Nanobody substitutions against an Ascarididae MSP domain-containing protein

Target, the MSP domain-containing protein from Ascarididae (possibly a single domain of it): MPAAGGVSTHTLSNPSGVRLAFKVKSTNNNEYRLRPVYGFVEATGNSPLEITRSAGPPKNDKLVIQFKEAAADASDAAPLFKEGALLGELTLPLNAA

Starting nanobody, numbered sequentially rather than by an antibody scheme: QVQLVESGGGLVQAGGSLRLSCGASGTISNILRMGWYRQASGKQRELVASISNVGNTDYADSVKGRFTISRDNAKNTVYLQMNSLKPEDTAVYYCKAIVFSSFSIPDYWGQGTQVTVSS

Structure prediction before any mutation:
């Protein structure tokens, strides 16, 4: 991500046969906005993820993505992340130069 | 691509123990979760145990207290210590890995290893 700010769009791809729920957060919510924060990725489907950074000094921030399996009839992702064990958790660098 | 190689299966008498291993190799970014599933003849494949990259474990009720899953992150390897084995544990045991790579979340399966528990 550039230090001057900008938008980076990614596609979460789920080639597995298991529906997934996700939650995205950053270590710096003052300079990063994430859209969406909660969502689903259908089995063999895709979901967009947009990361917007405000202009600011270079920093070494991190993006954290949490995953859970989701039942086919789940309508909201947010309640799934209030309790229970995660499928896994990913920490990725958000470096601005 | 990720390849999973299981080992450690075999024939054992009831009350005995086995230790399964599953090593992941290939183009590996982040392995979110590794685990073991089993399929007895004529039955559906079921979860046995799994462990996430942050150490969260999940066990089938039928194996709690007898089986222990562990992970060596440096070797991208997962182990299943199976104690107090019963004939009902007889099945093909499959390793599964859920991987994150370039915003894609594929899963991979091993070819399976047979565990046979005789009475």

All structures and binding outcomes here are predictions from computer models, not measurements.

1. Problem: Is predicted binding diminished in the N53T+I105L variant? Solution: Yes, diminished, so the starting design remains the incumbent. In CDR2, Asn53 hydrogen-bonds to the backbone of target Glu89, while threonine makes no lasting contact. In CDR3, Leu105 keeps isoleucine's backbone bond to target Ser13 and its contact with Phe67, but loses Leu20. Binder Phe100 also leaves Phe67. Either substitution could be responsible.

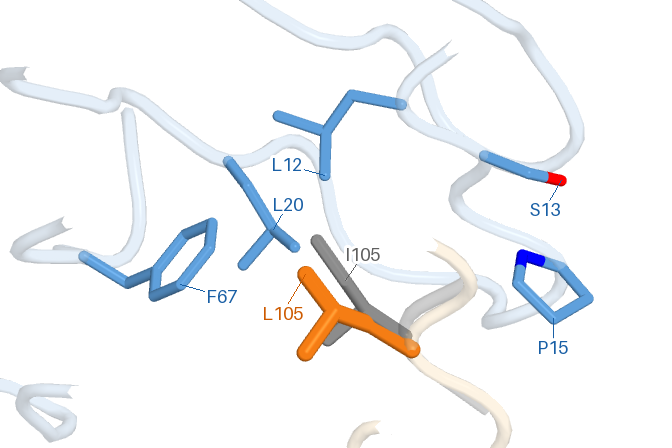
I105L near target Ser13, Leu20 and Phe67, with the old side chain gray, the new one orange and target residues blue. In every panel, a dashed line is a polar contact in that particular model; the description keeps to bonds found in a majority of the models.

2. Problem: Is R33I+I105Q predicted to be a stronger binder than the incumbent? Solution: No, far weaker, and the model cannot place it reliably. Isoleucine cannot reproduce the hydrogen bonds from CDR1's Arg33 to the backbone of target Leu86 and Leu87. Polar glutamine probably suits target Leu20 and Phe67 less well than Ile105 does.

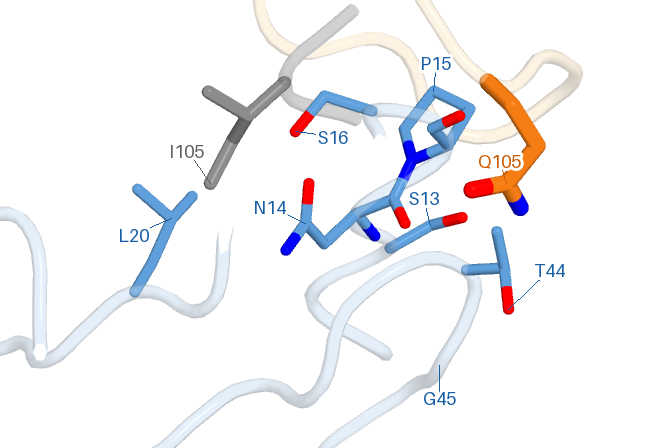
I105Q, overlaid on the earlier pose, near target Ser13, Pro15 and Leu20.

3. Problem: Weaker or stronger in prediction: the binder with L32N+R33T? Solution: Much weaker, with no dependable binding position. Leu32 in CDR1 rests against target Phe67 and Leu90, and Arg33 lies along target Leu87. Short polar replacements would plausibly cover these greasy side chains poorly.

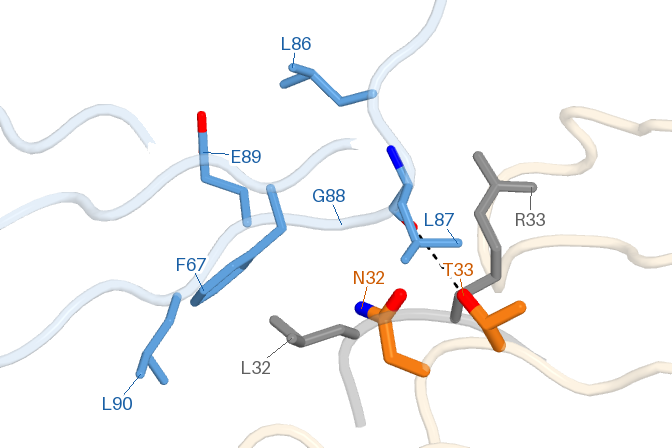
L32N+R33T near target Phe67, Leu87 and Leu90.

4. Problem: Does N53P+F100D+S104K+I105T retain less predicted affinity than the incumbent? Solution: Yes, far less, and its placement is uncertain. Phe100 in CDR3 covers target Phe67, Leu90 and Leu92, where burying aspartate's charge should be costly. The variant also gives up Asn53's amide and makes hydrophobic Ile105 smaller and more polar, so no single cause is isolated.

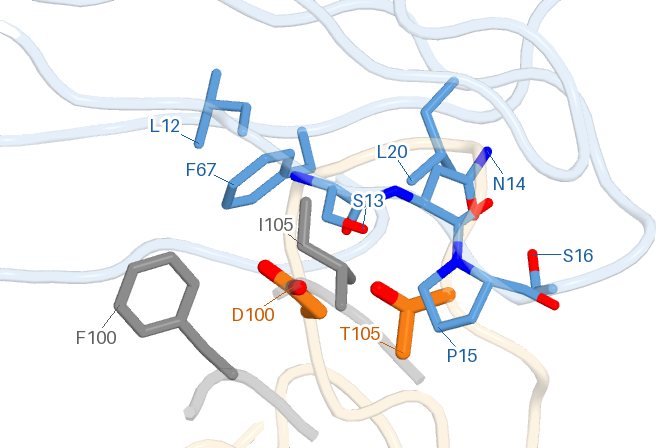
F100D+I105T, overlaid on the earlier pose, near target Leu12, Leu20 and Phe67.

5. Problem: Which better describes N30K+N53Y+F100T+F103W in the model: a stronger binder than the incumbent, or a weaker one? Solution: A far weaker one, without a trustworthy bound arrangement. The incumbent sets Asn30 against target Leu90 and Phe103 against target His10 and Leu12. Losing Phe100's ring or Asn53's hydrogen bond may matter, but these simultaneous changes say little about any one substitution.

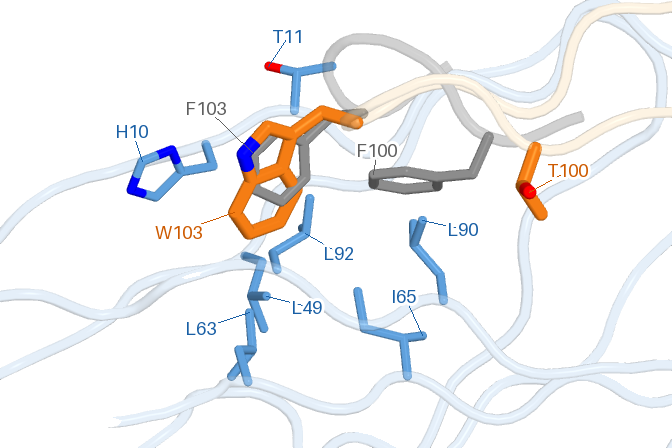
F103W+F100T near target His10, Ile65, Leu90 and Leu92.

6. Problem: Would N56L+K96T+F100I+F103M be a predicted step backward? Solution: Yes, binding worsens greatly, and no convincing complex emerges. Asn56 and Lys96 only graze the target, which points suspicion at the aromatic rings removed from 100 and 103. Both replacements are hydrophobic, so shape may matter as well as greasiness.

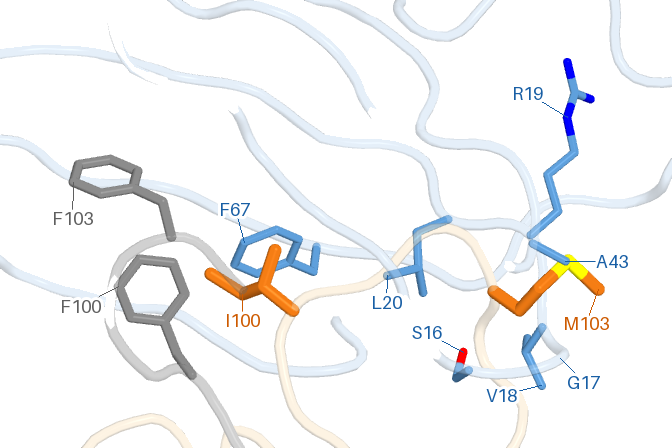
F100I+F103M, overlaid on the earlier pose, with target Val18, Leu20 and Phe67.

7. Problem: Is modelled binding diminished in the S104G+I105M variant? Solution: Yes, sharply, and the binder has no reliable placement. Ser104 only brushes target Ser13 and Pro15, but both its neighbors form backbone bonds with Ser13. Flexible glycine and unbranched methionine may loosen this stretch of CDR3.

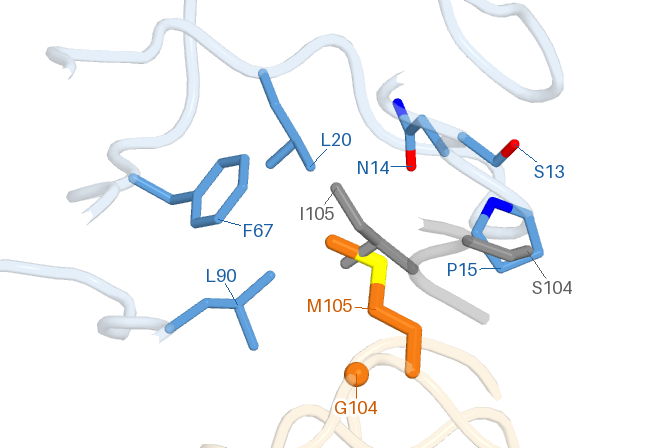
I105M+S104G near target Ser13, Pro15, Leu20 and Phe67.

8. Problem: Is F103W+D107A predicted to be a stronger binder than the incumbent? Solution: Yes, stronger, and it becomes the incumbent. Trp103 keeps the backbone bond to target Ser13, hydrogen-bonds to His10 and reaches Leu49, Ile65 and Leu92. Its larger ring, which carries a hydrogen-bond donor, seems to suit this mostly hydrophobic pocket. Ala107 touches target Ser16 as aspartate did. Binder Ile105 gains target Leu12 and a backbone bond to Ser16, while binder Phe100 loses Phe67. Either substitution may contribute.

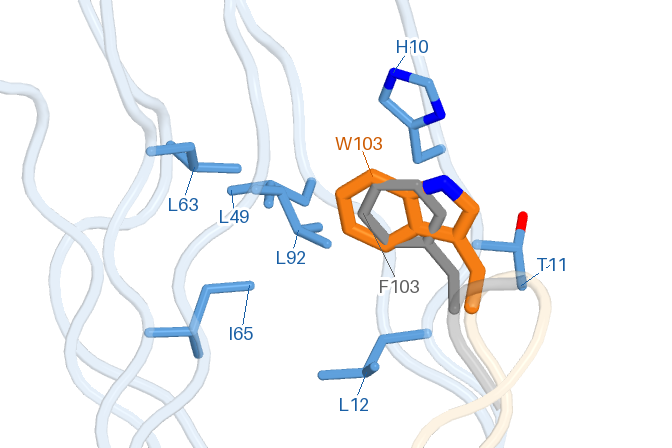
F103W among target His10, Leu49, Ile65 and Leu92.

9. Problem: Weaker or stronger in prediction: the binder with R33P+S52R+F100P+S104I? Solution: Far weaker, with no credible docking position. The prolines remove Arg33's hydrogen bonds and Phe100's cover of target Leu90 and Leu92, and may distort both loops. Bulky residues also replace serines that scarcely meet the target.

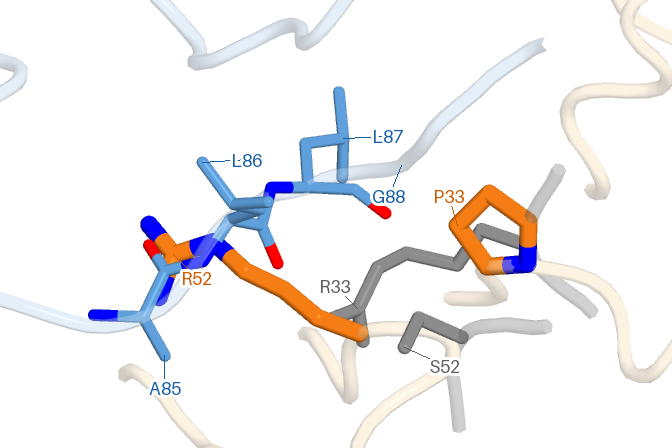
S52R+R33P near target Leu86, Leu87 and Gly88.

10. Problem: Does V54Y+W103V retain less predicted affinity than the incumbent? Solution: Yes, much less, and the modelled complex is unreliable. Valine is probably too small for Trp103's pocket, and its side chain cannot hydrogen-bond to target His10. Val54 only skims target Glu89, and the effect of tyrosine there is unresolved.

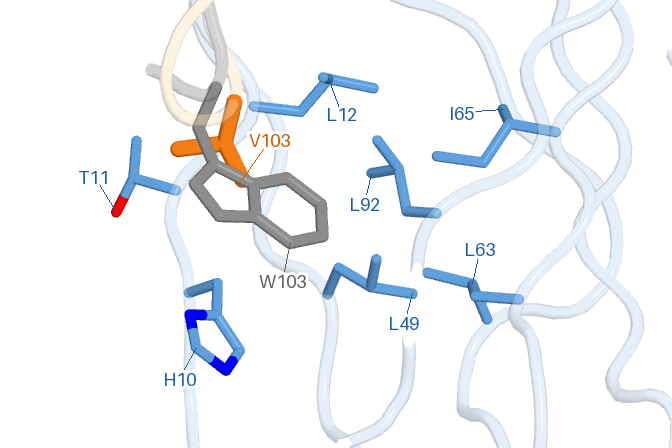
W103V among target His10, Leu49, Ile65 and Leu92.

11. Problem: Which better describes I98D+P106I in the model: a stronger binder than the incumbent, or a weaker one? Solution: A much weaker one. Ile98 leans on target Leu87, a hydrophobic contact that charged aspartate abandons. Ile106 hardly reaches target Pro15, against which proline nestles. Binder Ile105 loses target Leu12 and its Ser16 bond, and binder Ala107 leaves Ser16, suggesting that Pro106 helps shape the loop.

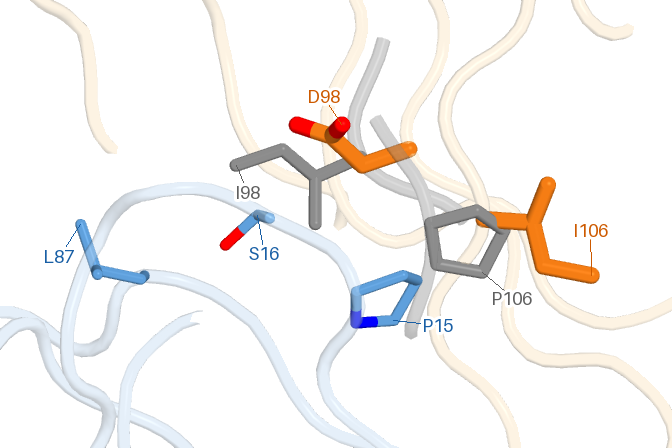
P106I+I98D near target Pro15, Ser16 and Leu87.

12. Problem: Would N56D+S101R be a predicted step backward? Solution: No, a step forward, and this variant is the new incumbent. Asp56 in CDR2 keeps asparagine's contact with target Ala85 and adds a hydrogen bond to the Leu86 backbone, a natural partner for a carboxylate. That bond may explain the gain, since neither serine nor arginine at 101 steadily meets the target, but the substitutions are not tested separately.

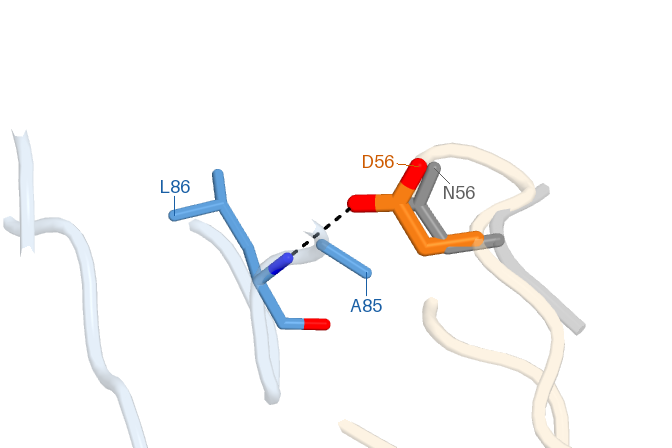
N56D beside target Ala85 and Leu86.

13. Problem: Is predicted binding diminished in the W103T+S104T variant? Solution: Yes, greatly. Thr103 keeps the backbone bond to target Ser13 and adds a bond to the Thr11 backbone, while Thr104 settles against target Ser13 and Pro15. These gains apparently cannot repay the loss of tryptophan's contacts with target His10, Leu49, Ile65 and Leu92.

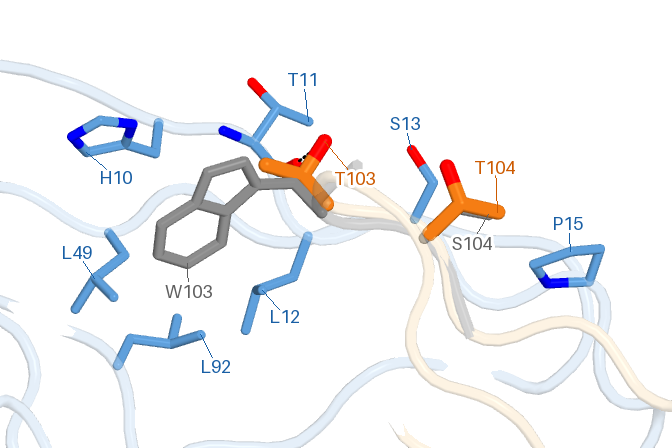
W103T+S104T near target His10, Thr11, Ser13 and Pro15.

14. Problem: Is S29G+N30T+R33M+F100Y predicted to be a stronger binder than the incumbent? Solution: Yes, stronger, and it takes over as incumbent. Thr30 still meets target Leu90, Tyr100 still covers Leu90 and Leu92, and position 29 stays out of steady contact. Met33 keeps target Leu87 but forfeits arginine's hydrogen bonds, which therefore seem dispensable here. Binder Trp103 loses target Ile65. The contacts do not explain the gain.

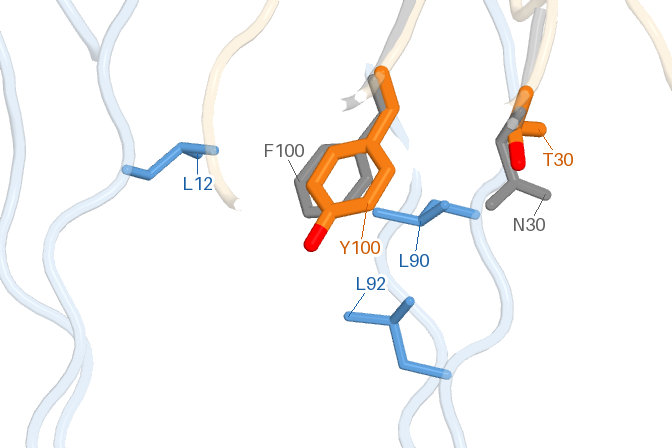
F100Y+N30T near target Leu12, Leu90 and Leu92.

15. Problem: Weaker or stronger in prediction: the binder with N53K+P106Q? Solution: Far weaker. Lys53 loses asparagine's bond to the backbone of target Glu89 and only grazes that residue, despite their opposite charges. Gln106 still contacts target Pro15, so any cost there may come from losing proline's rigidity.

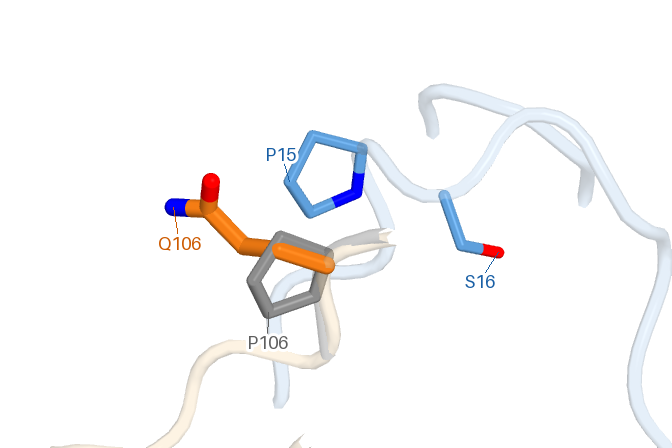
P106Q beside target Pro15 and Ser16.

16. Problem: Does S52R+W103A retain less predicted affinity than the incumbent? Solution: Yes, far less. Ala103 keeps the backbone bond to target Ser13 but gives up His10, Leu12, Leu49 and Leu92. Arg52 gains contact with target Leu87, while binder Asp56 loses its bond to Leu86. The vacated pocket is the likeliest cause, in line with valine and threonine at 103.

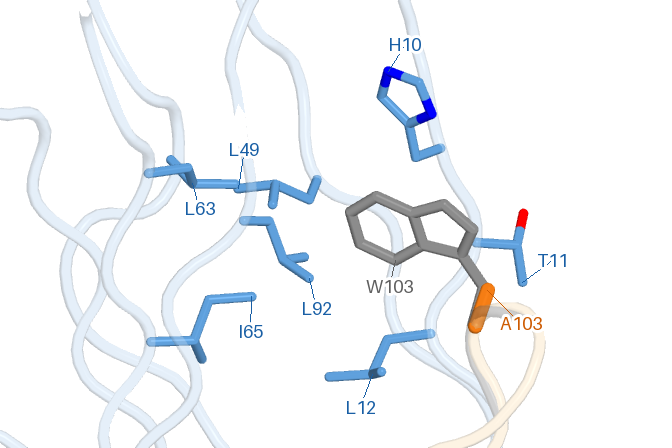
W103A among target His10, Leu12, Leu49 and Leu92.

17. Problem: Which better describes S52N+N53Y+Y100R+A107L in the model: a stronger binder than the incumbent, or a weaker one? Solution: A far weaker one, whose position on the target is unclear. Arginine brings charge to the site where Tyr100 covers target Leu90 and Leu92, and Asn53's amide is gone again. Either could hurt, as could the added bulk at 52 and 107.

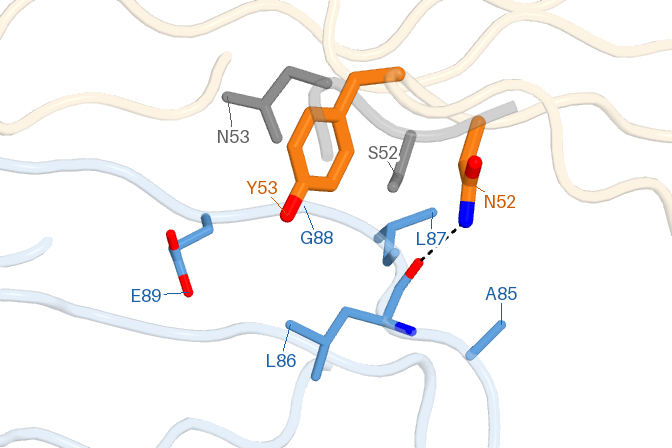
N53Y+S52N near target Leu86, Leu87, Gly88 and Glu89.

18. Problem: Would M33R+Y100F+W103F+S104T be a predicted step backward? Solution: Yes, binding worsens. Arg33 regains its bonds to target Leu86 and Leu87, Phe100 matches tyrosine's contacts, and Thr104 presses against target Ser13 and Pro15. However, Phe103 misses target Leu12 and Leu49. Binder Leu32 trades target Leu90 for Leu87, binder Val54 leaves Glu89, and binder Ile105 leaves Leu12. Thinner hydrophobic coverage plausibly outweighs the restored bonds.

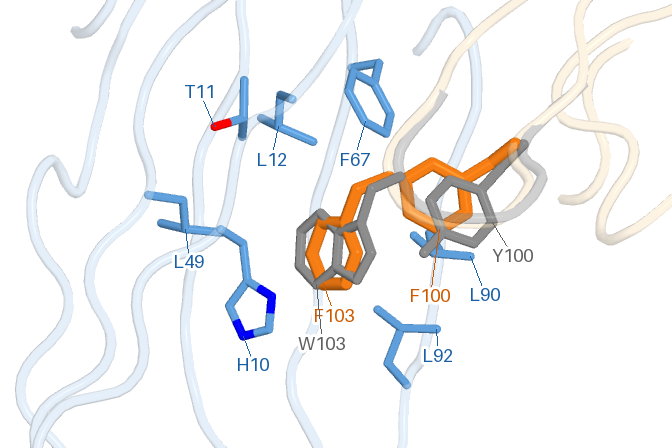
W103F+Y100F near target His10, Leu12, Leu49, Leu90 and Leu92.

19. Problem: Is predicted binding diminished in the T30S+D56Y+Y100W+P106E variant? Solution: Yes, diminished. Trp100 adds target Leu12 and Phe67 to tyrosine's contacts, but binder Trp103 loses Leu12. Tyr56 lies against target Ala85 and Leu86 without aspartate's hydrogen bond, while Ser30 and Glu106 only skim target Leu90 and Pro15, respectively. These losses may mask any benefit from the larger ring.

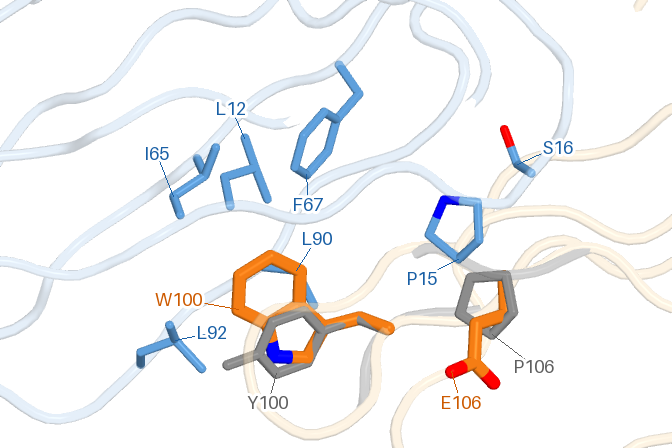
Y100W+P106E near target Leu12, Pro15, Phe67 and Leu90.

The best design is variant 14, which carries S29G+N30T+R33M+N56D+F100Y+S101R+F103W+D107A. It is predicted to bind far better than the starting nanobody, through a confidently modelled interface.

Final sequence: QVQLVESGGGLVQAGGSLRLSCGASGTIGTILMMGWYRQASGKQRELVASISNVGDTDYADSVKGRFTISRDNAKNTVYLQMNSLKPEDTAVYYCKAIVYRSWSIPAYWGQGTQVTVSS

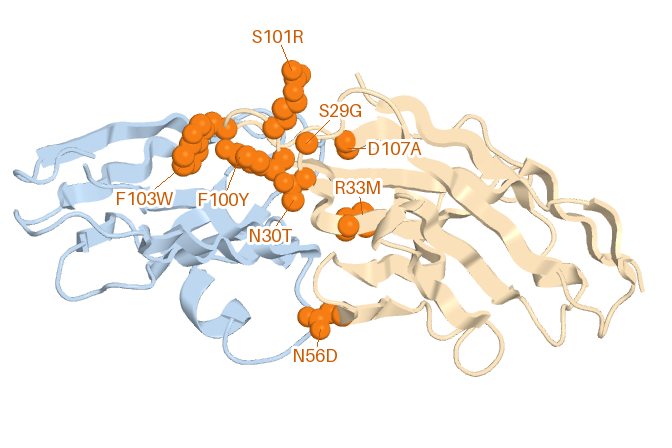
The whole final complex, with the target pale blue, the binder pale orange and side chains that differ from the start as orange spheres.

For this target, the predictions favor broad hydrophobic coverage, led by CDR3 and edged with hydrogen bonds to the target backbone. They favor tryptophan at binder position 103, against target His10, Leu12, Leu49 and Leu92, and an aromatic ring such as tyrosine at 100, over Leu90 and Leu92. Binder Ile105 covers target Leu12, Leu20 and Phe67 and forms backbone bonds with Ser13 and Ser16, followed by rigid Pro106 against target Pro15.

Across the rest of the site, the favored design sets Leu32 against target Phe67 and Leu90, Thr30 against Leu90, and hydrophobic Met33 and Ile98 against Leu87. Short polar side chains suit CDR2, where Asn53 and Asp56 bond to the backbone of target Glu89 and Leu86, respectively.

The predictions discourage small residues at 103, nonaromatic residues at 100, charge against the target's leucines, and replacing Asn53, Ile105 or Pro106. Because every variant combines substitutions, each of these preferences is an inference.